# Antibody Fv mutants against a DUF2170 family protein

The target is a DUF2170 family protein from Pseudomonadota: MQSLLDQLRGLDALAGAAMGGLPVQLQPIPGSTPVVQVSIEGRDELPIFITSSDMQIICICYLWTEDEVKPERRTELLESLLDLNPSVPLSSFGRVDGRYVLTGALGRNARVEDVAREVAVLSDNAIDALDALSEFLN

The starting Fv, numbered sequentially along each chain: VH: QVQLVQSGAEVKKPGASVKVSCKAFGYRSDVYYIHWVRQAPGQGLEWVGWILPLFGSTNYAQKFQGRVTMTRDTSISTAYMELSRLRSDDTAVYYCARLRVARNALDIWGQGTMVTVSS VL: DIQMTQSPSSVSASVGDRVTIACRASESISNLLNWYQQRPGKAPQLLIYAASRLQSGVPSRFSGSGSGTDFTLTINSLQPEDFATYYCQQSYDTSFTFGGGTKLEIK

Predicted structure:
Amino acid sequence: MQSLLDQLRGLDALAGAAMGGLPVQLQPIPGSTPVVQVSIEGRDELPIFITSSDMQIICICYLWTEDEVKPERRTELLESLLDLNPSVPLSSFGRVDGRYVLTGALGRNARVEDVAREVAVLSDNAIDALDALSEFLN
Amino acid sequence: QVQLVQSGAEVKKPGASVKVSCKAFGYRSDVYYIHWVRQAPGQGLEWVGWILPLFGSTNYAQKFQGRVTMTRDTSISTAYMELSRLRSDDTAVYYCARLRVARNALDIWGQGTMVTVSS
Amino acid sequence: DIQMTQSPSSVSASVGDRVTIACRASESISNLLNWYQQRPGKAPQLLIYAASRLQSGVPSRFSGSGSGTDFTLTINSLQPEDFATYYCQQSYDTSFTFGGGTKLEIK
Repeated sequence: MQSLLDQLRGLDALAGAAMGGLPVQLQPIPGSTPVVQVSIEGRDELPIFITSSDMQIICICYLWTEDEVKPERRTELLESLLDLNPSVPLSSFGRVDGRYVLTGALGRNARVEDVAREVAVLSDNAIDALDALSEFLN
Repeated sequence: QVQLVQSGAEVKKPGASVKVSCKAFGYRSDVYYIHWVRQAPGQGLEWVGWILPLFGSTNYAQKFQGRVTMTRDTSISTAYMELSRLRSDDTAVYYCARLRVARNALDIWGQGTMVTVSS
Repeated sequence: DIQMTQSPSSVSASVGDRVTIACRASESISNLLNWYQQRPGKAPQLLIYAASRLQSGVPSRFSGSGSGTDFTLTINSLQPEDFATYYCQQSYDTSFTFGGGTKLEIK
């Protein structure tokens, strides 16, 4: 935990600046794996979670659940996500445990400036995804 | 409308356990922390702990460590607090409250659940 | 844990009065202090967050100030609905703590 927090020192100010000066807060989440929550003012329902593995820093934003998808439109949604993935900057759609996500990965030793860019882009992509894909949701 | 609705009042004997529920309506609840706060009759507010429903991660006040368990069922937007080995000084109204993360403050509160522990 | 001390524990005042309530933290909590109002028989309600920012729908007669360890809630021109108990609460630590409360009573 402390190693990840040290690596992310200054992320709040850097990510905030990258998003036009929005206030950003970091909150560690206790658990077996280090997770840092990044909370952005005005984007309460789209927090970003940062964790690390041996190989990478992973930034993840949870979008919606399977239960929130119109059942009759699910195949069309999945194909749309696959079609969008090559063009979404610095982020990719996926699913984790029945939840749809946007994720971005950086090398394990990424500089905090690169993480800030990833967070800012990922947050914007999440807003765009909810807007563009809302027709597929209940 | 955004609200938290809690389960009804409970009367328990010392040594028993109680499980209080808190159901969220009108917002995307699994990414918001749910805090539990209790208030003994005529007393102030006492923080019990929080759960983040998305991961099931919890954090408990030291006083309750070992006696409180917070869980959730995200499919029904419901958080739970279970307090075991009840004693008379656990008699209180138990509130759940939503953390507004961007404000770092508890902006929506449930109506409270009275738990009475008496022999 | 961060200890939160409120003073006074109670205050009597009349409609139209100005009242101040103090809250002190045992260590610096930056501006991460919230104020709640609790009317008798009701759940608490958020009044002020980040030491000085009013929650939506809160009248402008309420104001908060302070940073670090010393914080103040001020109510200008008391109204009948303001007679309640007020709590401060720190959100600096992931483990929250509340002050002991200040009961505001009608004189």

Every structure and binding outcome here is computed, and nothing has been measured.

## CDR-H1, CDR-H3 and the target's charged residues

The first mutant combines VH Y32G and R100M on the starting Fv, our initial template. Tyr32 rests against target Asp44 and Glu45, and Arg100 forms a salt bridge with that aspartate. Basically, the pair pushes predicted binding downward, so the template stays. The mutant has no reliable bound structure. Losing an aromatic ring and a positive charge beside an acidic loop could both hurt, but their effects cannot be separated.

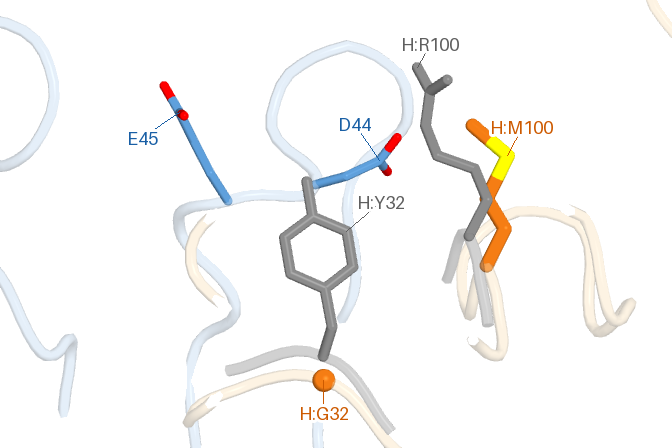
VH Y32G and R100M near target Asp44 and Glu45, with old side chains gray, new ones orange and target residues blue. Dashes in these pictures mark polar contacts in a single prediction; a bond that most other predictions lack is treated as absent in the text.

VH D30S replaces an aspartate that forms a salt bridge with target Arg99. The prediction is that it impairs binding, and it is dropped. The serine cannot be placed with confidence, but a neutral hydroxyl would lose the charge pairing.

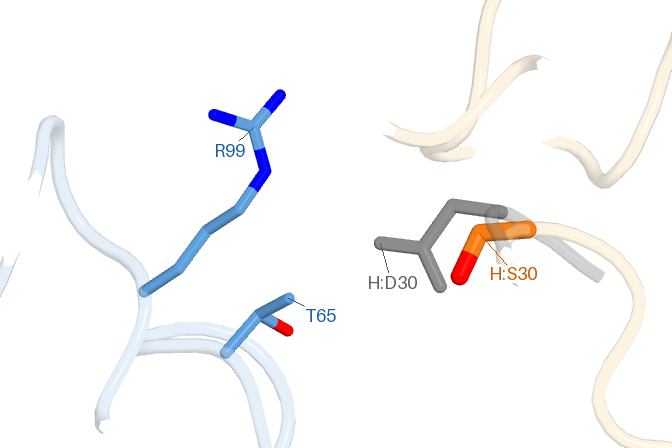
VH D30S with target Thr65 and Arg99.

VH A102S comes with VL L32Q. Ala102 only grazes target Gln25, Ile40, Glu41 and Asp44, while Leu32 brushes target Gln25. In models of the complex, this mutant binds far more favorably than the template and replaces it. Ser102 lies against target Glu41 and hydrogen-bonds to Asp44 through both backbone and side chain. VL Gln32 remains marginal, and VH Asn104 loses its hydrogen bond to target Gln25. A small donor beside a carboxylate is a plausible explanation, although neither mutation is tested alone.

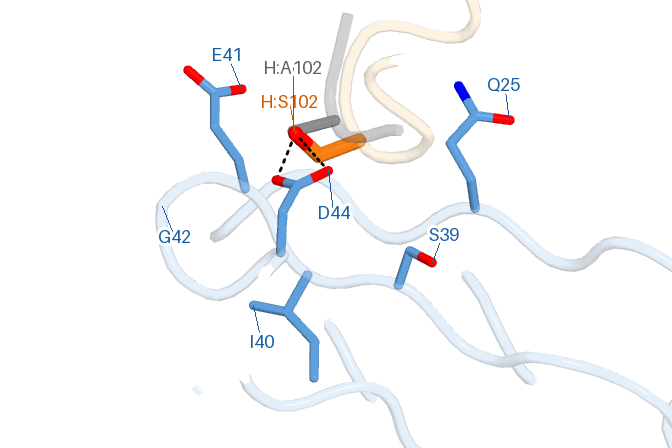
VH A102S with target Gln25, Ile40, Glu41 and Asp44.

VH Y27F is paired with the reversion S102A. Tyr27 hardly reaches target Glu45, whereas Ser102 engages target Glu41 and Asp44. Assessed for binding to the target, the mutant is predicted to be much weaker than the template. No dependable pose emerges. Losing the serine hydroxyl would fit, but the missing tyrosine hydroxyl may also contribute.

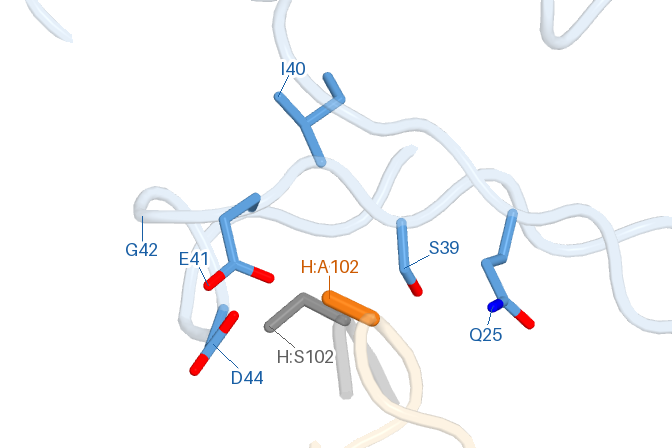
VH S102A with target Ile40, Glu41 and Asp44.

VH V101Y enlarges a valine that sits against target Ser39. Placed in the template, it shifts computed binding sharply for the worse. The tyrosine's position is uncertain; its ring may be too large for the space over this strand.

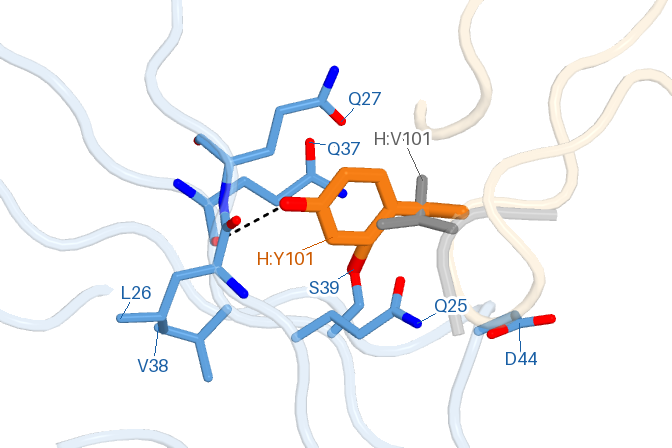
VH V101Y with target Gln25, Gln27, Gln37 and Ser39.

VH D30Q substitutes a longer, neutral amide for the aspartate paired with target Arg99. Against the target, the mutant is predicted to perform worse than the template. Gln30 only skims target Thr65 and Arg99. VH Tyr32 gains a hydrogen bond to target Glu45, while VH Ser102 loses its packing on target Glu41. As with serine, polarity alone seems a poor substitute for negative charge.

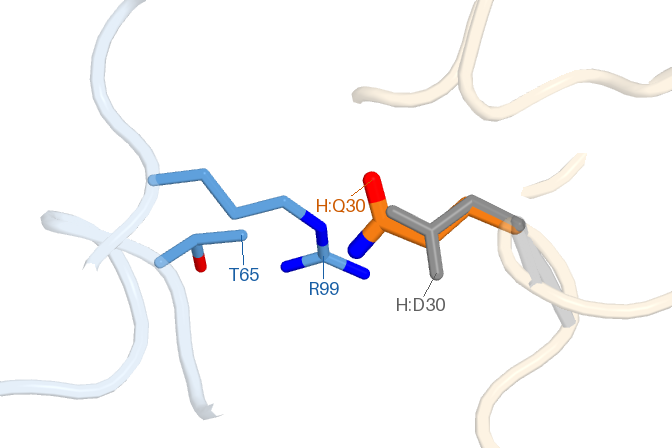
VH D30Q with target Thr65 and Arg99.

## CDR-H2 and CDR-H1

VH W50I removes an indole that lies against target Pro30. Basically, it pushes predicted binding steeply downward. No trustworthy complex is available to inspect. Aromatic faces pair well with proline rings, and isoleucine probably lacks the reach and flat surface to substitute.

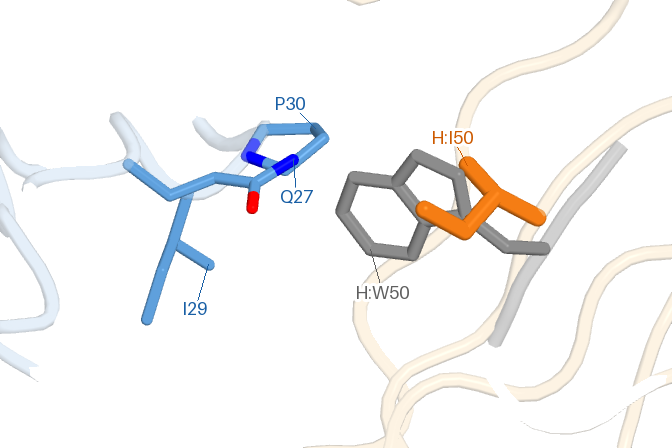
VH W50I with target Gln27, Ile29 and Pro30.

VH R28T is combined with S102A. In the template, Arg28 packs against target Glu45, bonds to it through its own backbone, hydrogen-bonds to the backbones of target Glu45 and Leu63, and forms a salt bridge with target Glu68. Ser102 holds target Asp44. Together, the mutations are expected to impair binding severely. The bound arrangement is unresolved, and either change could weaken the hydrogen bonding around the acidic loop.

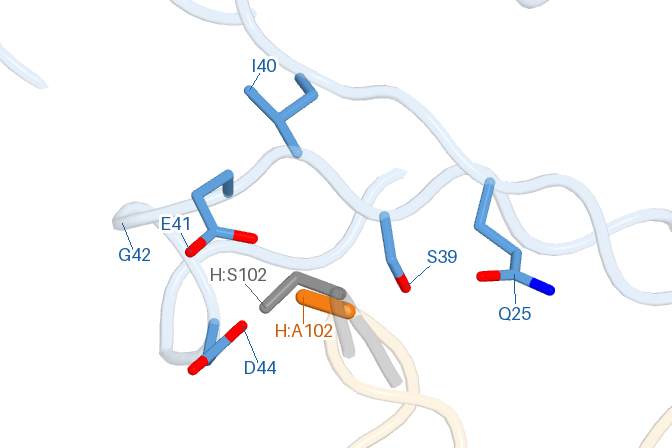
VH S102A beside target Ser39, Glu41 and Asp44.

VH R28L changes only that arginine, the partner of target Glu45, Leu63 and Glu68. In the modelled complex, the mutant binds far less favorably than the template. Its contacts cannot be assigned, but the position matters even with Ser102 present. Leucine has neither charge nor side-chain donors, which probably explains the loss.

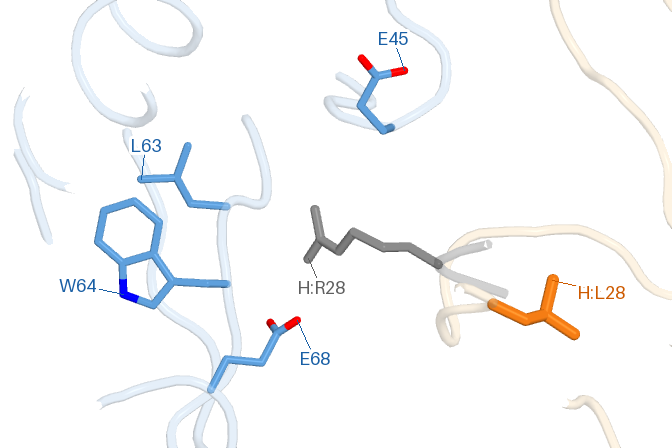
VH R28L with target Glu45, Leu63, Trp64 and Glu68.

VH L54Y alters a leucine nestled among target Phe49, Tyr62 and Arg99. Introduced into the template, it causes a large unfavorable shift in predicted binding. Without a credible pose the cause is conjecture: a longer, rigid ring may crowd a site that suits leucine.

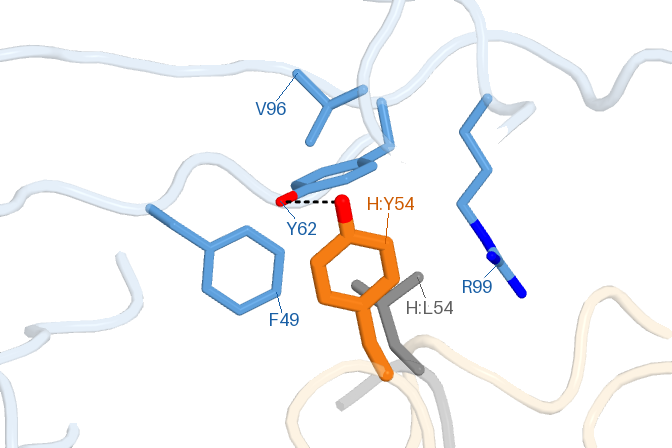
VH L54Y with target Phe49, Tyr62, Val96 and Arg99.

VH D30T and Y32K replace the aspartate paired with target Arg99 and the ring resting on target Asp44 and Glu45. Against the target, this mutant performs far worse than the template in the predictions. No convincing complex results. Lysine might seem suited to an acidic loop, but any attraction apparently fails to offset losing both the ring and the salt bridge.

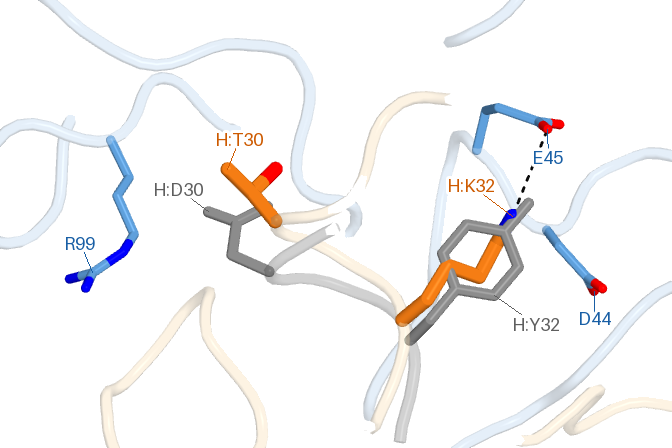
VH D30T and Y32K with target Asp44, Glu45 and Arg99.

VH L54Y now accompanies F55M. Both original residues contact target Phe49 and Tyr62, with Leu54 also reaching target Arg99 and Phe55 reaching target Ile29. Basically, the pair drives computed binding far downward. The new contacts are unknown. Since L54Y alone already gives a large predicted loss, this says little about methionine, except that it offers no rescue.

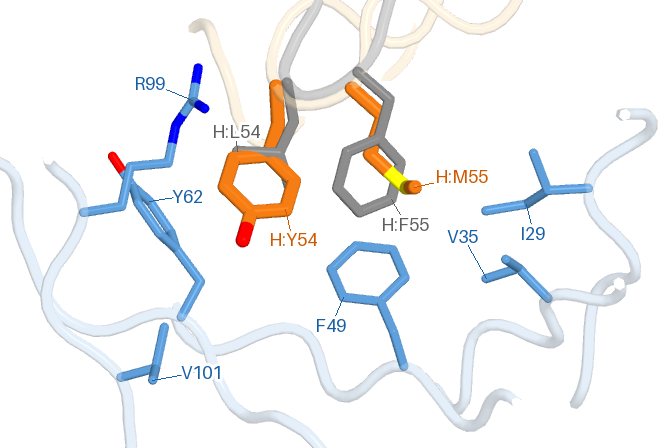
VH L54Y and F55M with target Ile29, Phe49, Tyr62 and Arg99.

VH F55I comes with the reversion VL Q32L. Phe55 covers target Ile29, Phe49 and Tyr62, while VL Gln32 just reaches target Gln25. The combination is predicted to impair binding. Ile55 keeps only the Ile29 contact, and VL Leu32 has no lasting partner. Hydrogen bonds appear from VH Tyr32 to target Glu45 and from VH Ser57 to the backbone of target Pro30. Lost aromatic packing may outweigh these gains, though a VL contribution cannot be excluded.

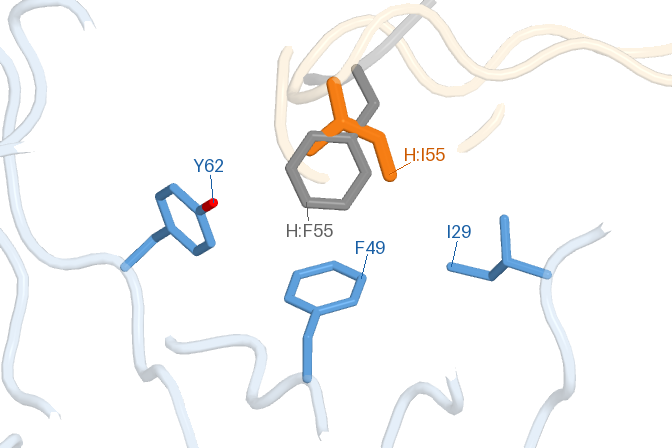
VH F55I with target Ile29, Phe49 and Tyr62.

## The edge of CDR-H3

VH R103I replaces an arginine with no persistent target contact. When binding to the target is computed, the mutant comes out stronger and becomes the template. Ile103 has no steady partner either, and VH Arg28 loses its salt bridge to target Glu68. The contacts do not explain the gain.

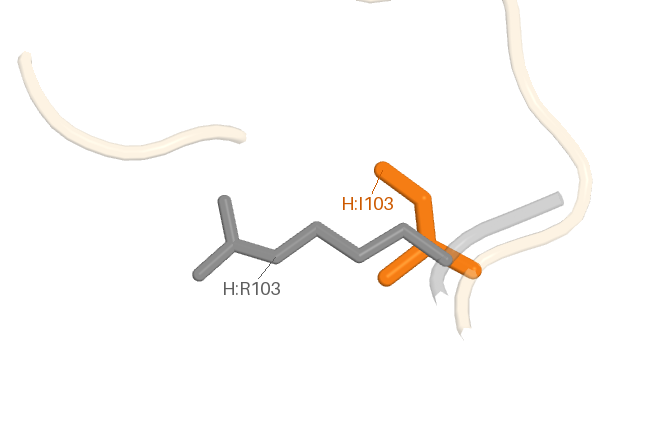
VH R103I, with no target residue near enough to be drawn.

## CDR-H1 and CDR-H2 along the target's strands

VH V31L lengthens a valine tucked against target Glu45 and Pro47. Placed in the template, it shifts predicted binding unfavorably. Leu31 retains only Pro47. VH Arg28 regains its bridge to target Glu68 but loses its backbone hydrogen bond to Glu45, while VH Tyr33 and Arg100 stop packing against target Gln37 and Asp44, respectively. The extra length seems to unsettle neighboring contacts.

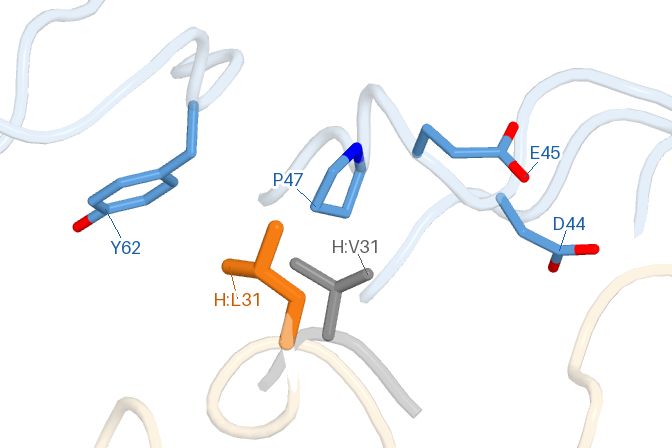
VH V31L with target Asp44, Glu45, Pro47 and Tyr62.

VH F55W enlarges the ring that meets target Ile29, Phe49 and Tyr62. Against the target, the modelled mutant performs worse than the template. Trp55 keeps those partners, reaches target Val35 and hydrogen-bonds to target Tyr62. These added contacts leave the loss unexplained, though fitting the larger ring may carry a cost.

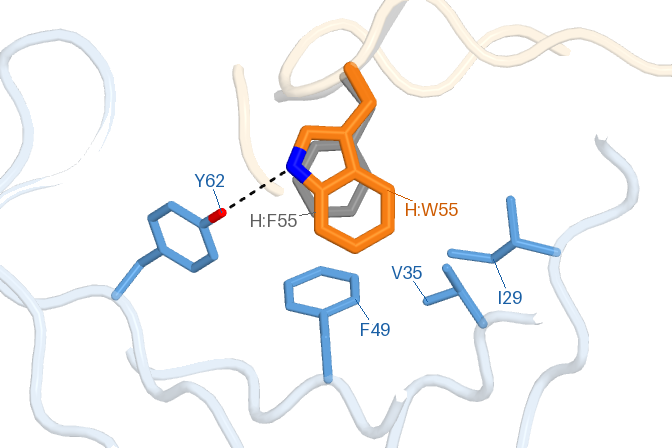
VH F55W with target Ile29, Val35, Phe49 and Tyr62.

VH Y33I replaces a tyrosine that lies against target Gln27 and Gln37 and hydrogen-bonds to the latter. Basically, it pushes predicted binding far upward, and it is kept. Ile33 contacts only Gln27, but its neighbors adjust. VH Leu52 picks up target Ile29 as VH Phe55 releases it, VH Ser57 bonds to the backbone of target Pro30, and VH Val101 reaches target Gln25. The smaller side chain may let the surrounding loops settle better on the target.

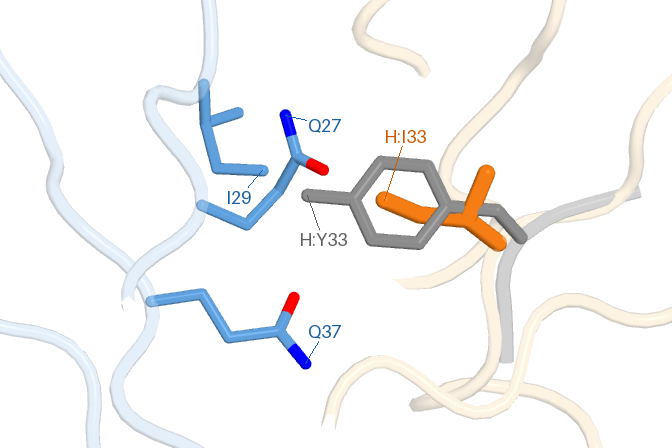
VH Y33I with target Gln27, Ile29 and Gln37.

## The whole interface

The best design of the series carries VH Y33I, A102S and R103I with VL L32Q, and is predicted to bind far better than the start: VH: QVQLVQSGAEVKKPGASVKVSCKAFGYRSDVYIIHWVRQAPGQGLEWVGWILPLFGSTNYAQKFQGRVTMTRDTSISTAYMELSRLRSDDTAVYYCARLRVSINALDIWGQGTMVTVSS VL: DIQMTQSPSSVSASVGDRVTIACRASESISNQLNWYQQRPGKAPQLLIYAASRLQSGVPSRFSGSGSGTDFTLTINSLQPEDFATYYCQQSYDTSFTFGGGTKLEIK

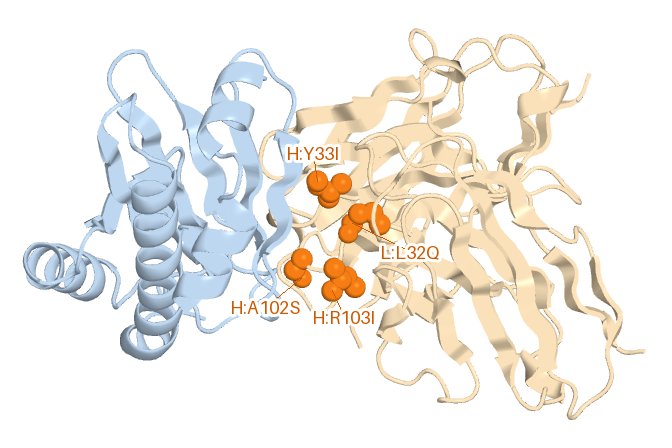
The final complex, with the target pale blue, the binder pale orange and side chains that differ from the start as orange spheres.

This confidently predicted interface rests mostly on VH. Around the target's acidic loop, the predictions favor positive charges and hydrogen-bond donors: VH Arg28 at the Glu45 and Leu63 backbones, and VH Arg100 and Ser102 at Asp44, with the VH Tyr32 ring alongside. Evidence for the latter three comes only from paired mutations. VL Arg53 also bridges to target Glu41 but is untested. Opposite target Arg99, the favored residue is the negatively charged VH Asp30.

Elsewhere, the predictions favor hydrophobic side chains of well-matched size: VH Trp50 on target Pro30, VH Leu54 and Phe55 on target Phe49 and Tyr62, and compact, branched residues at VH 31, 33 and 101. They disfavor neutralizing VH 28 or 30, shrinking VH 50, and adding bulk at VH 31, 54, 55 or 101, even where a larger residue makes extra contacts.